Our target is the YokE-like PH domain-containing protein from the TACK group.

Target sequence: MTGENILFSSPKSIEYLGDHYELYITDMRLLWFKRSGLVFKKDKIISENIGDIIEMRYEEKGIVSKKGMIKIVTGRKELEFSGRRDVIKTIYSELQTQMAQER

Starting nanobody, numbered sequentially along the chain: EVQLVESGGGVVQPGGSLRLSCAASGSSISRHLAAWYRQAPGKQRELVALIGTRGRTESADSVKGRFTISRVNAKDTVYLQMNSLRPEDTALYYCYMARIPGDELLRYWGQGTLVTVSS

The two are predicted to dock like this:
């Protein structure tokens, strides 16, 4: 069955692993997508299953231009990504909804 | 391969309404996230509204309460109802669709339809 559904895409790029990605939330996973503009048609996709998330936290950092940050703990690793506060808040809300449906 | 054609743009006075349509061809859109983006001259393209495959919607704060995205999968068409239009809504409006068959993200853009809100 090829029925993975994309439920949400971030309105702006976010920062992950020192780079900028578009974030997608599906009914199965988080996807970080980057189009490589300098290398012909080489896209980078990183994904994490939502069902593997044990803990998720929202934090804010900075004084003048506050960034939002989401920290995620899975059974295999810890990861974090950040970006403009309103974008990260929207991502957090959508991911919380999806995690609740997983439980 | 999916091709997206937007329509419904035009010139309207402040406070007016328009309905944009995005007709897809080449594949059923039932498994695609769909969205409307806009780009005003000299600005970056920004998300206006999105609708997931299960019908959940999200809109930019600047258009909440005024714009409504919808989809009719049987017609392979996505709509943006724009009410209470303001001059700052003037932009080229793009239809966007995406799906993820396996480990590839497939993304499709229309060519855009112009909306001008002038007093």
């Amino acid at each position: 069955m090829t029925g993975e559904n994309i439920l949400f895409s971030s309105p702006k790029s976010i920062e992950y692993l020192g780079d900028h990605y578009e974030l997608y939330i599906t009914d199965m996973r988080l996807l970080w997508f980057k189009r490589s503009g300098l290398v012909f048609k080489k896209d980078k996709i990183i994904s994490e299953n939502i069902g593997d998330i044990i803990e998720m936290r929202y934090e804010e950092k900075g004084i003048v231009s506050k960034k939002g940050m989401i920290k995620i703990v899975t059974g295999r690793k810890e990861l974090e990504f950040s970006g403009r506060r309103d974008v990260i808040k929207t991502i957090y809300s959508e991911l919380q909804t999806q995690m609740a449906q997983e439980r | 391969e999916v091709q997206l054609v937007e329509s419904g743009g035009g010139v309207v006075q402040p406070g007016g309404s328009l309905r944009l349509s995005c007709a897809a061809s080449g594949s059923s859109i039932s498994r695609h996230l769909a969205a409307w983006y806009r780009q005003a001259p000299g600005k970056q393209r920004e998300l206006v509204a999105l609708i997931g495959t299960r019908g959940r919607t999200e809109s930019a704060d600047s258009v909440k309460g005024r714009f409504t995205i919808s989809r009719v999968n049987a017609k392979d068409t996505v709509y943006l109802q724009m009410n209470s239009l303001r001059p700052e809504d003037t932009a080229l409006y793009y239809c966007y669709m995406a799906r993820i068959p396996g480990d590839e993200l497939l993304r499709y853009w229309g060519q855009g339809t112009l909306v001008t809100v002038s007093s």

Every structure and binding effect I describe is a computational prediction, not a measurement.

We begin with G to L at position 52, in the binder's CDR2, where the glycine grazes the target's I6 and L7. Here's my read on the prediction: probably a large loss in affinity. The mutant finds no reliable docking arrangement. Glycine has no side chain, so I infer that leucine needs room this spot lacks.

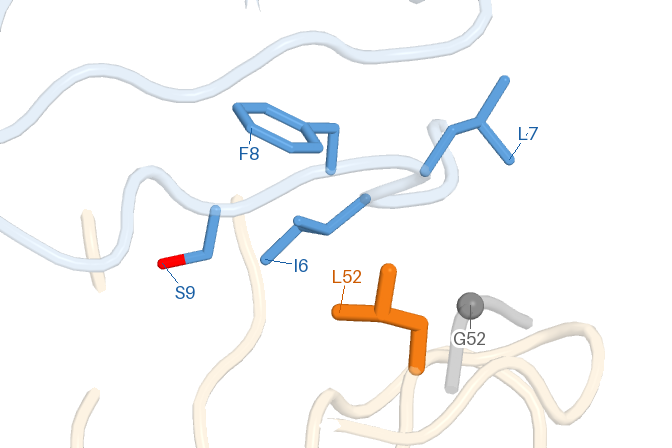
G to L at position 52 beside target I6, L7, F8 and S9, with old side chains gray, new ones orange and target residues blue. Only one of the repeated predictions is pictured each time, with dashes for its possible hydrogen bonds; the text goes by what most predictions agree on, which may be fewer bonds.

Next is E to I at position 104, a CDR3 residue that only brushes the target's I45. Benchmarked against the incumbent, our best design so far, this mutant ranks about equally for predicted binding. Isoleucine makes the same faint contact, while binder R31 loses its hydrogen bond to the backbone of target T2. Position 104 seems too peripheral to matter much, and the edit is dropped.

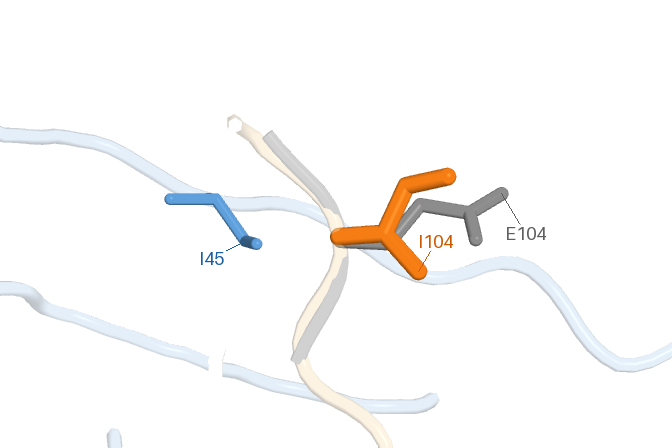
E to I at position 104, with target I45.

Now we pair L to F at position 33 with A to G at position 98. In CDR1, L33 rests against the target's I6 and F8; in CDR3, A98 skims target I6 and Y24. In terms of predicted binding, this is a big step backward. No credible complex emerges. The ring might crowd the interface, or glycine might loosen CDR3, but we cannot separate the two.

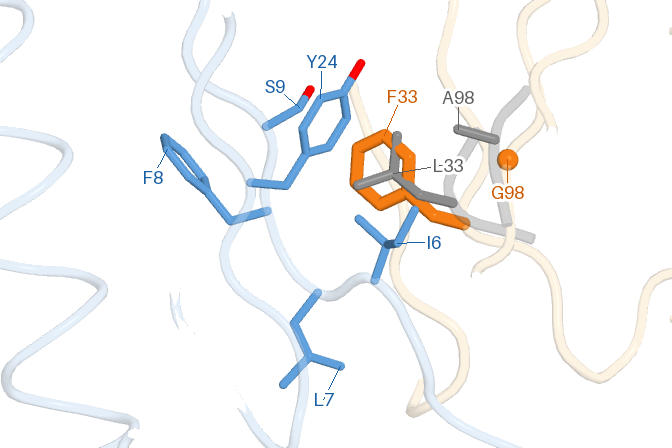
L to F at position 33 and A to G at position 98, with target I6, F8 and Y24.

Consider E to Y at position 58, in CDR2. The glutamate lies against the target's F8, near the similarly negative E94 on a target helix. My read on this prediction: probably a gain in affinity. Tyrosine keeps F8 and also reaches target P11 and T90, although binder R31 loses its bond to T2. Removing charge repulsion and laying a ring over largely nonpolar surface could both help. This mutant becomes the incumbent.

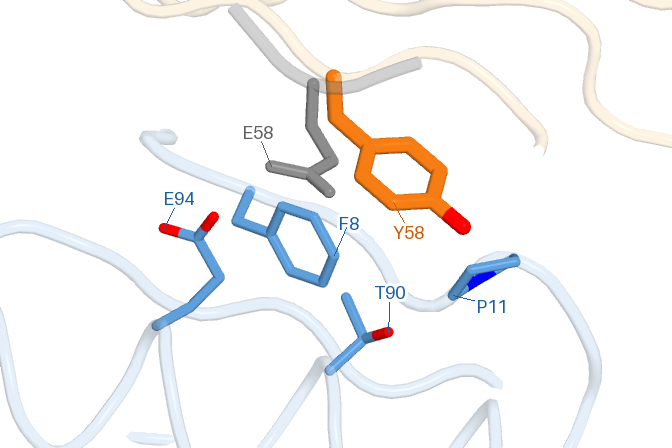
E to Y at position 58, with target F8, P11, T90 and E94.

On that background, take Y to I at position 58 with L to Y at position 105. Y58 covers the target's F8, P11 and T90, while L105, in CDR3, sits on target Y24 and F33. Against the incumbent, the pair ranks far lower for predicted binding. Its placement on the target is unresolved. Isoleucine may lack the ring's reach, or tyrosine may be too bulky at 105; either edit could be responsible.

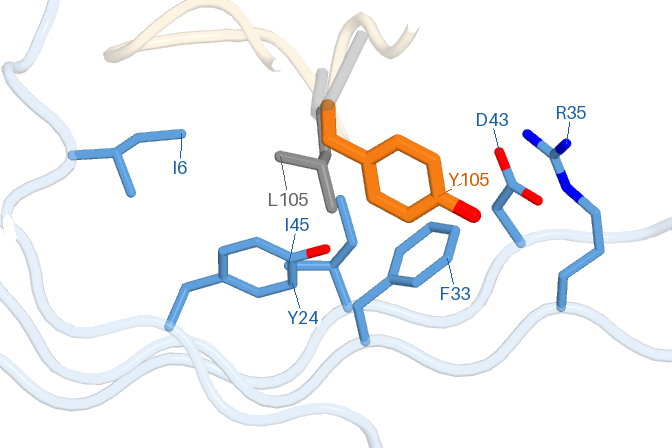
L to Y at position 105, overlaid on the earlier design's pose, with target Y24, F33, R35 and I45.

Next come Y to W at position 58 and I to V at position 100. Y58 has the contacts we just saw, and I100, in CDR3, leans on the target's E4 and I6. For modelled binding, this is neither a gain nor a loss. Tryptophan covers the same residues as tyrosine, and valine adds target L31. Both edits preserve the side chain's character, which may explain the tie. Neither is kept.

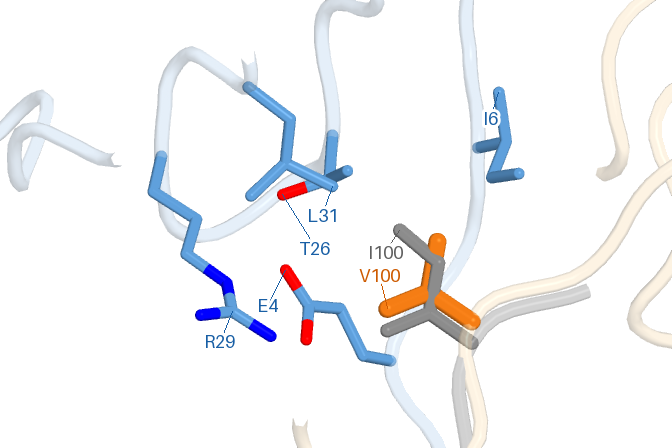
I to V at position 100, with target E4, I6 and L31.

Now try I to R at position 100, again replacing the isoleucine against target E4 and I6. The predicted result is probably a large loss in affinity. There is no trustworthy pose to inspect. Pairing with E4 might look attractive, but I suspect a long, charged side chain fits poorly between the target's nonpolar I6 and L31 and its positive R29.

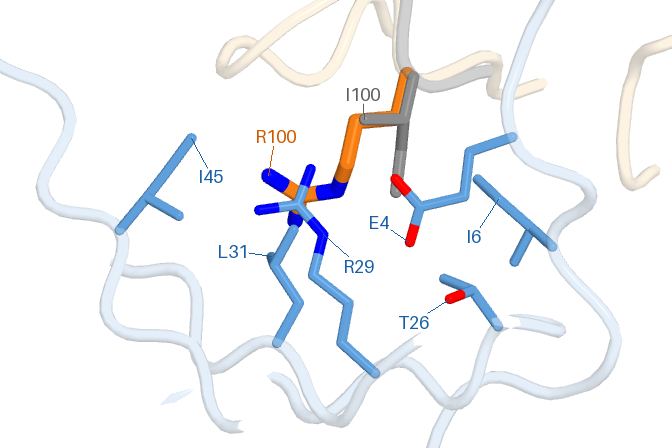
I to R at position 100, overlaid on the earlier design's pose, with target E4, I6, R29 and L31.

Over in CDR2, we have T to V at position 53. The threonine touches the target's loop residue N5 and hydrogen-bonds to it. Compared with the incumbent, this mutant ranks about level for predicted binding. Valine still touches N5, and its backbone hydrogen-bonds to that of target I6. The hydroxyl appears dispensable, but with no gain, threonine stays.

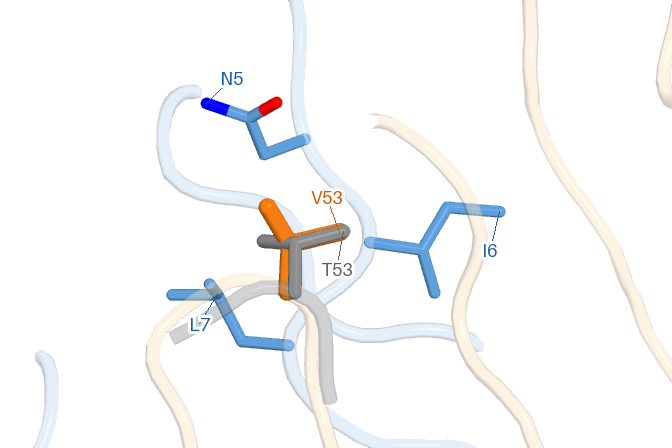
T to V at position 53, with target N5, I6 and L7.

Then comes R to W at position 99, a CDR3 residue in glancing contact with target I6. In terms of predicted binding, we move neither forward nor back. Tryptophan hardly engages I6 either, and binder G102 loses its backbone hydrogen bond to target R29. A large ring presumably earns little without a surface to cover, and R99 remains.

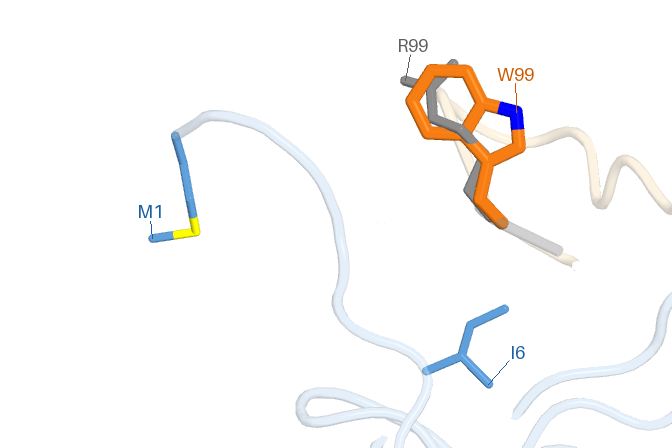
R to W at position 99, with target M1 and I6.

We revisit G to L at position 52, now with Y58 present. The glycine still just skirts target I6 and L7. My read on the modelling: probably a large loss in affinity. Once more, no dependable complex forms, which supports the idea that CDR2 needs very little bulk here.

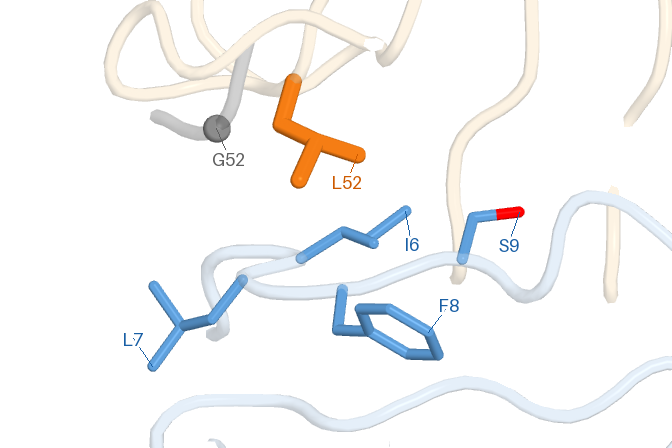
G to L at position 52, with target I6, L7, F8 and S9.

Next, I to V at position 100 comes with P to R at position 101. I100 contacts the target's E4 and I6, while its CDR3 neighbour P101 has no lasting target contact. Benchmarked against the incumbent, this mutant ranks higher for predicted binding. Valine adds target L31, and arginine makes no consistent contact. Valine also reached L31 in the earlier tie, so contacts alone don't explain the gain. Replacing proline might let the loop settle differently, but neither edit is tested alone. Both enter the new incumbent.

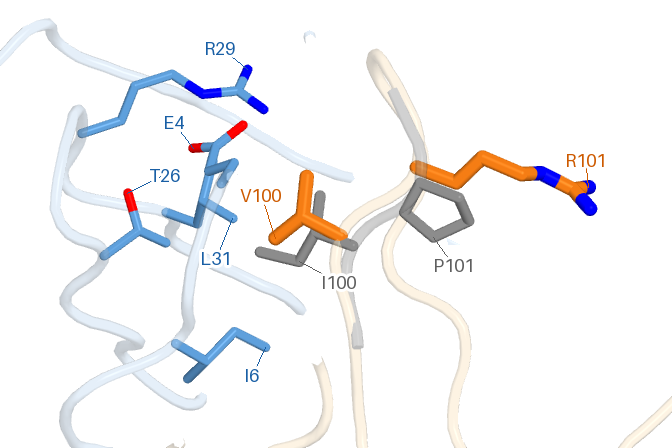
I to V at position 100 and P to R at position 101, with target E4, I6, R29 and L31.

From there, we try Y to W at position 58 and V to D at position 100. Y58 now rests on target F8 and P11, and V100 on target E4, I6 and L31. For predicted binding, this is a major step backward. Tryptophan keeps those contacts and adds T90. Aspartate keeps I6 and forms a salt bridge with target R29, but gives up L31 and sits near the negative E4. Meanwhile, binder G102 and D103 lose their bonds to R29. Since tryptophan was tolerated earlier, I suspect the aspartate, whose new bridge may displace existing interactions.

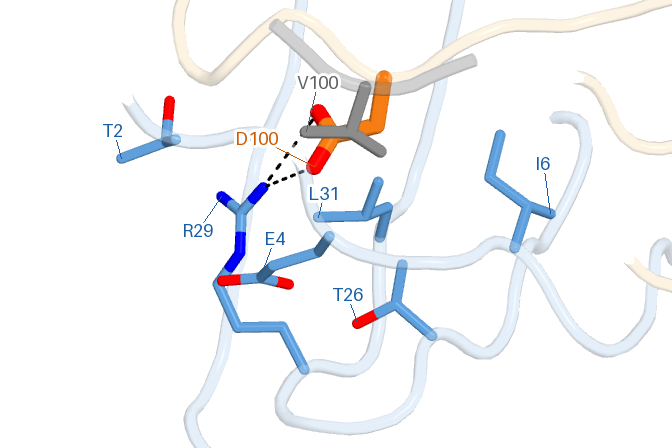
V to D at position 100, with target E4, I6, R29 and L31.

Now take L to N at position 33 with T to A at position 53. L33 touches the target's I6, F8 and S9; T53 touches target N5 and I6, with a backbone-to-backbone hydrogen bond to I6. My read on the prediction: probably no real difference. Asparagine loses F8 but keeps I6 and hydrogen-bonds to S9. Alanine keeps N5 and the backbone bond, and binder R31 gains contact with N5 and its own backbone bond to I6. New polar interactions may offset lost packing. The incumbent stands.

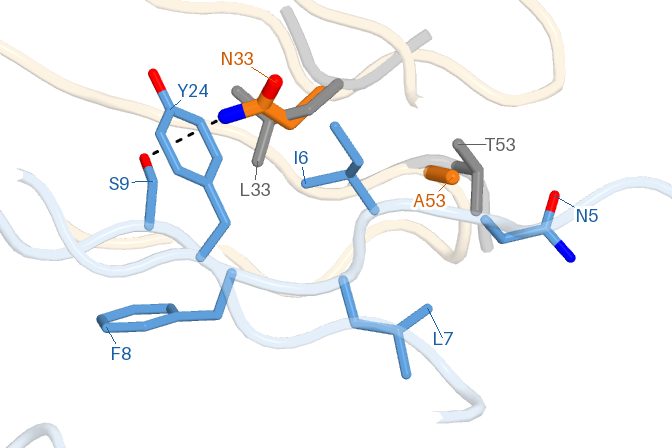
T to A at position 53 and L to N at position 33, with target N5, I6, F8 and S9.

Back in CDR3, consider L to P at position 105, where leucine lies across Y24 and F33 on the target's strands. Against the incumbent, this ranks much lower for predicted binding. Proline still touches both rings, but binder Y96 loses its hydrogen bond to Y24. New contacts, from binder R54 to target Q98 and binder D103 to target I45, evidently don't compensate. Proline's constrained backbone may distort the loop.

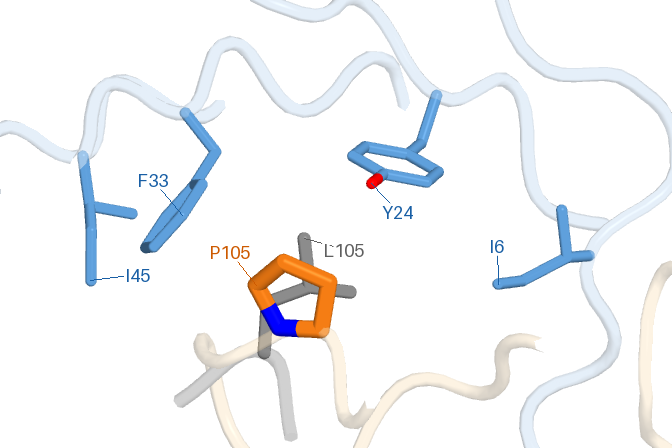
L to P at position 105, with target Y24, F33 and I45.

At the same site, we try L to M at position 105, starting again from leucine against target Y24 and F33. In terms of computed binding, this is neither better nor worse. Methionine contacts both rings, plausibly because it offers similar nonpolar bulk without proline's constraint. We keep leucine.

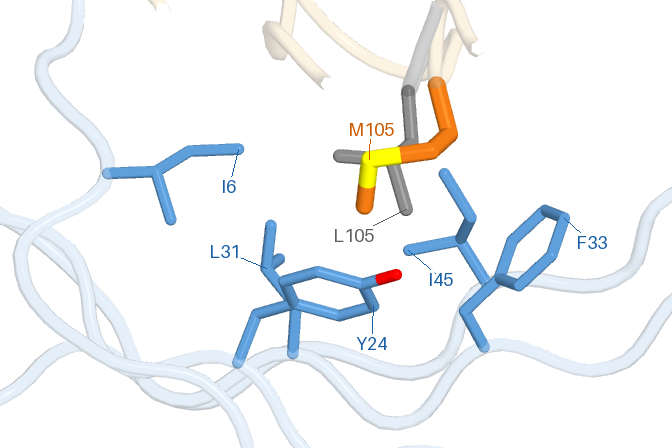
L to M at position 105, with target Y24 and F33.

In CDR1, we have R to N at position 31. The arginine touches the target's G3 and hydrogen-bonds to its N5. My reading of the model: probably no real change in affinity. Asparagine only grazes target E4 and N5, suggesting that the arginine's contacts with this loop contribute little. The edit is not kept.

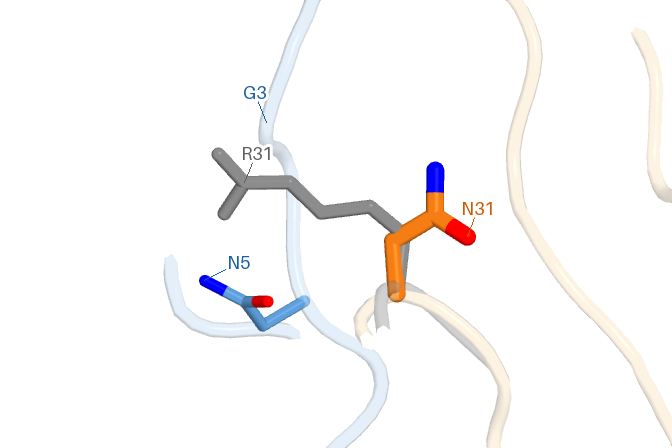
R to N at position 31, with target G3 and N5.

Next we combine L to V at position 50 and T to V at position 53, both in CDR2. L50 presses against target F8, while T53 meets target N5 and I6. Benchmarked against the incumbent, the mutant ranks lower for predicted binding. V50 loses F8 and scarcely reaches target S9. V53 keeps N5 and the backbone bond to I6, and binder R31 loses target G3. Valine at 53 was neutral alone on an earlier background, so the shorter side chain at 50 is the likelier cause.

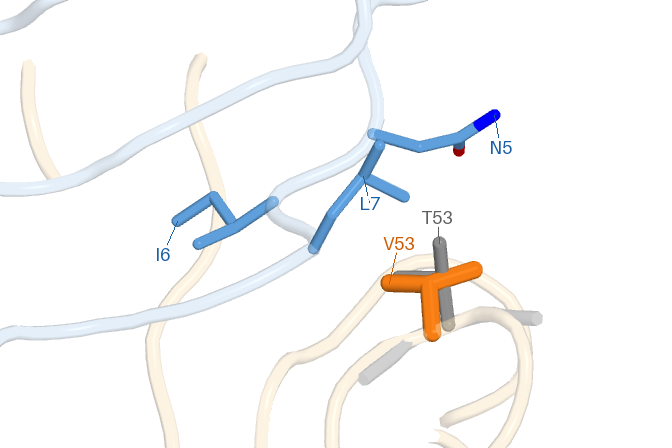
T to V at position 53, with target N5, I6 and L7.

Now take A to I at position 98 and R to K at position 107, both in CDR3. A98 lightly touches target I6 and Y24. R107 forms a salt bridge with target E22 and lies against F33, near the target's positive R35. For predicted binding, this is neither an advance nor a retreat. Isoleucine sits more firmly against I6 and Y24, while lysine keeps only the bridge. Elsewhere, binder R54, R56 and Y58 gain contacts with target Q98, F8 and R84, respectively, but the R54 bridge to target D27 and the Y96 bond to target Y24 disappear. These changes may cancel, and neither edit is kept.

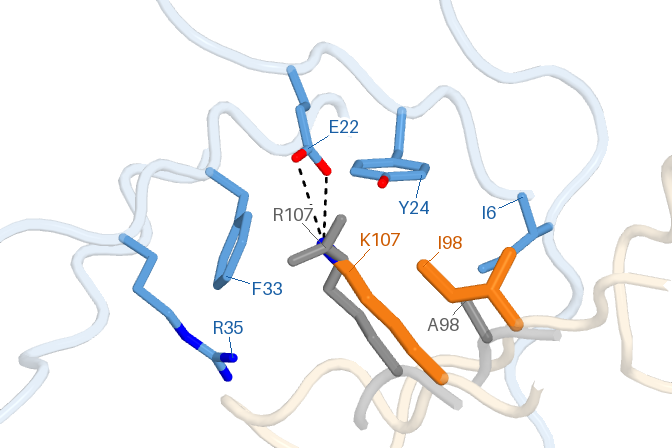
R to K at position 107 and A to I at position 98, with target I6, E22, Y24, F33 and R35.

The best design overall therefore carries E to Y at position 58, I to V at position 100 and P to R at position 101. Its predicted binding is far better than the starting design's, with moderate confidence in the modelled interface.

Its sequence is: EVQLVESGGGVVQPGGSLRLSCAASGSSISRHLAAWYRQAPGKQRELVALIGTRGRTYSADSVKGRFTISRVNAKDTVYLQMNSLRPEDTALYYCYMARVRGDELLRYWGQGTLVTVSS

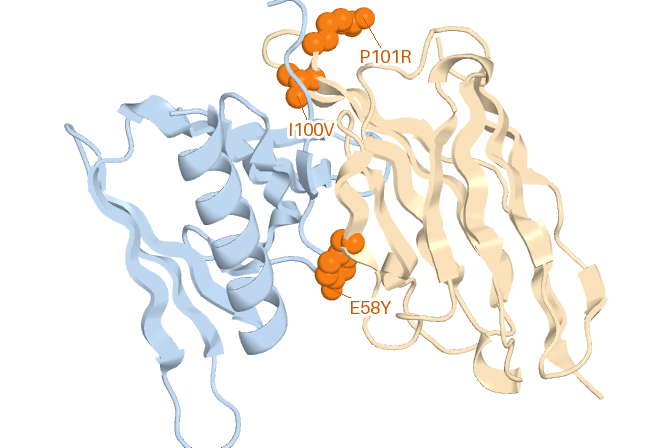
The final complex, with the target pale blue, the binder pale orange and side chains that differ from the start as orange spheres.

So what does this target want? The predictions favor covering its nonpolar surface with side chains of the appropriate size. Around target F8 and P11, that means an aromatic at binder position 58 and leucine's reach at 50, supported by framework L47 and by L33, where asparagine also seems tolerated. Against target I6 and L31, they favor a compact nonpolar residue at 100, best as valine accompanied by R101. Over target Y24 and F33, leucine or methionine suits 105.

The favored design also keeps a set of polar partners, though their individual worth is untested: binder R54 with target D27, R56 with E94, Y96 with Y24, R107 with E22, and both D103 and the G102 backbone with R29. Binder positions 31, 53, 99 and 104 look forgiving, but show no gain.

The predictions argue against bulk in place of G52, charge at 100, proline at 105, a negative residue at 58 and probably a shorter side chain at 50. They also disfavor F33 with G98 and I58 with Y105 in the binder, although we cannot say which member of either pair is responsible.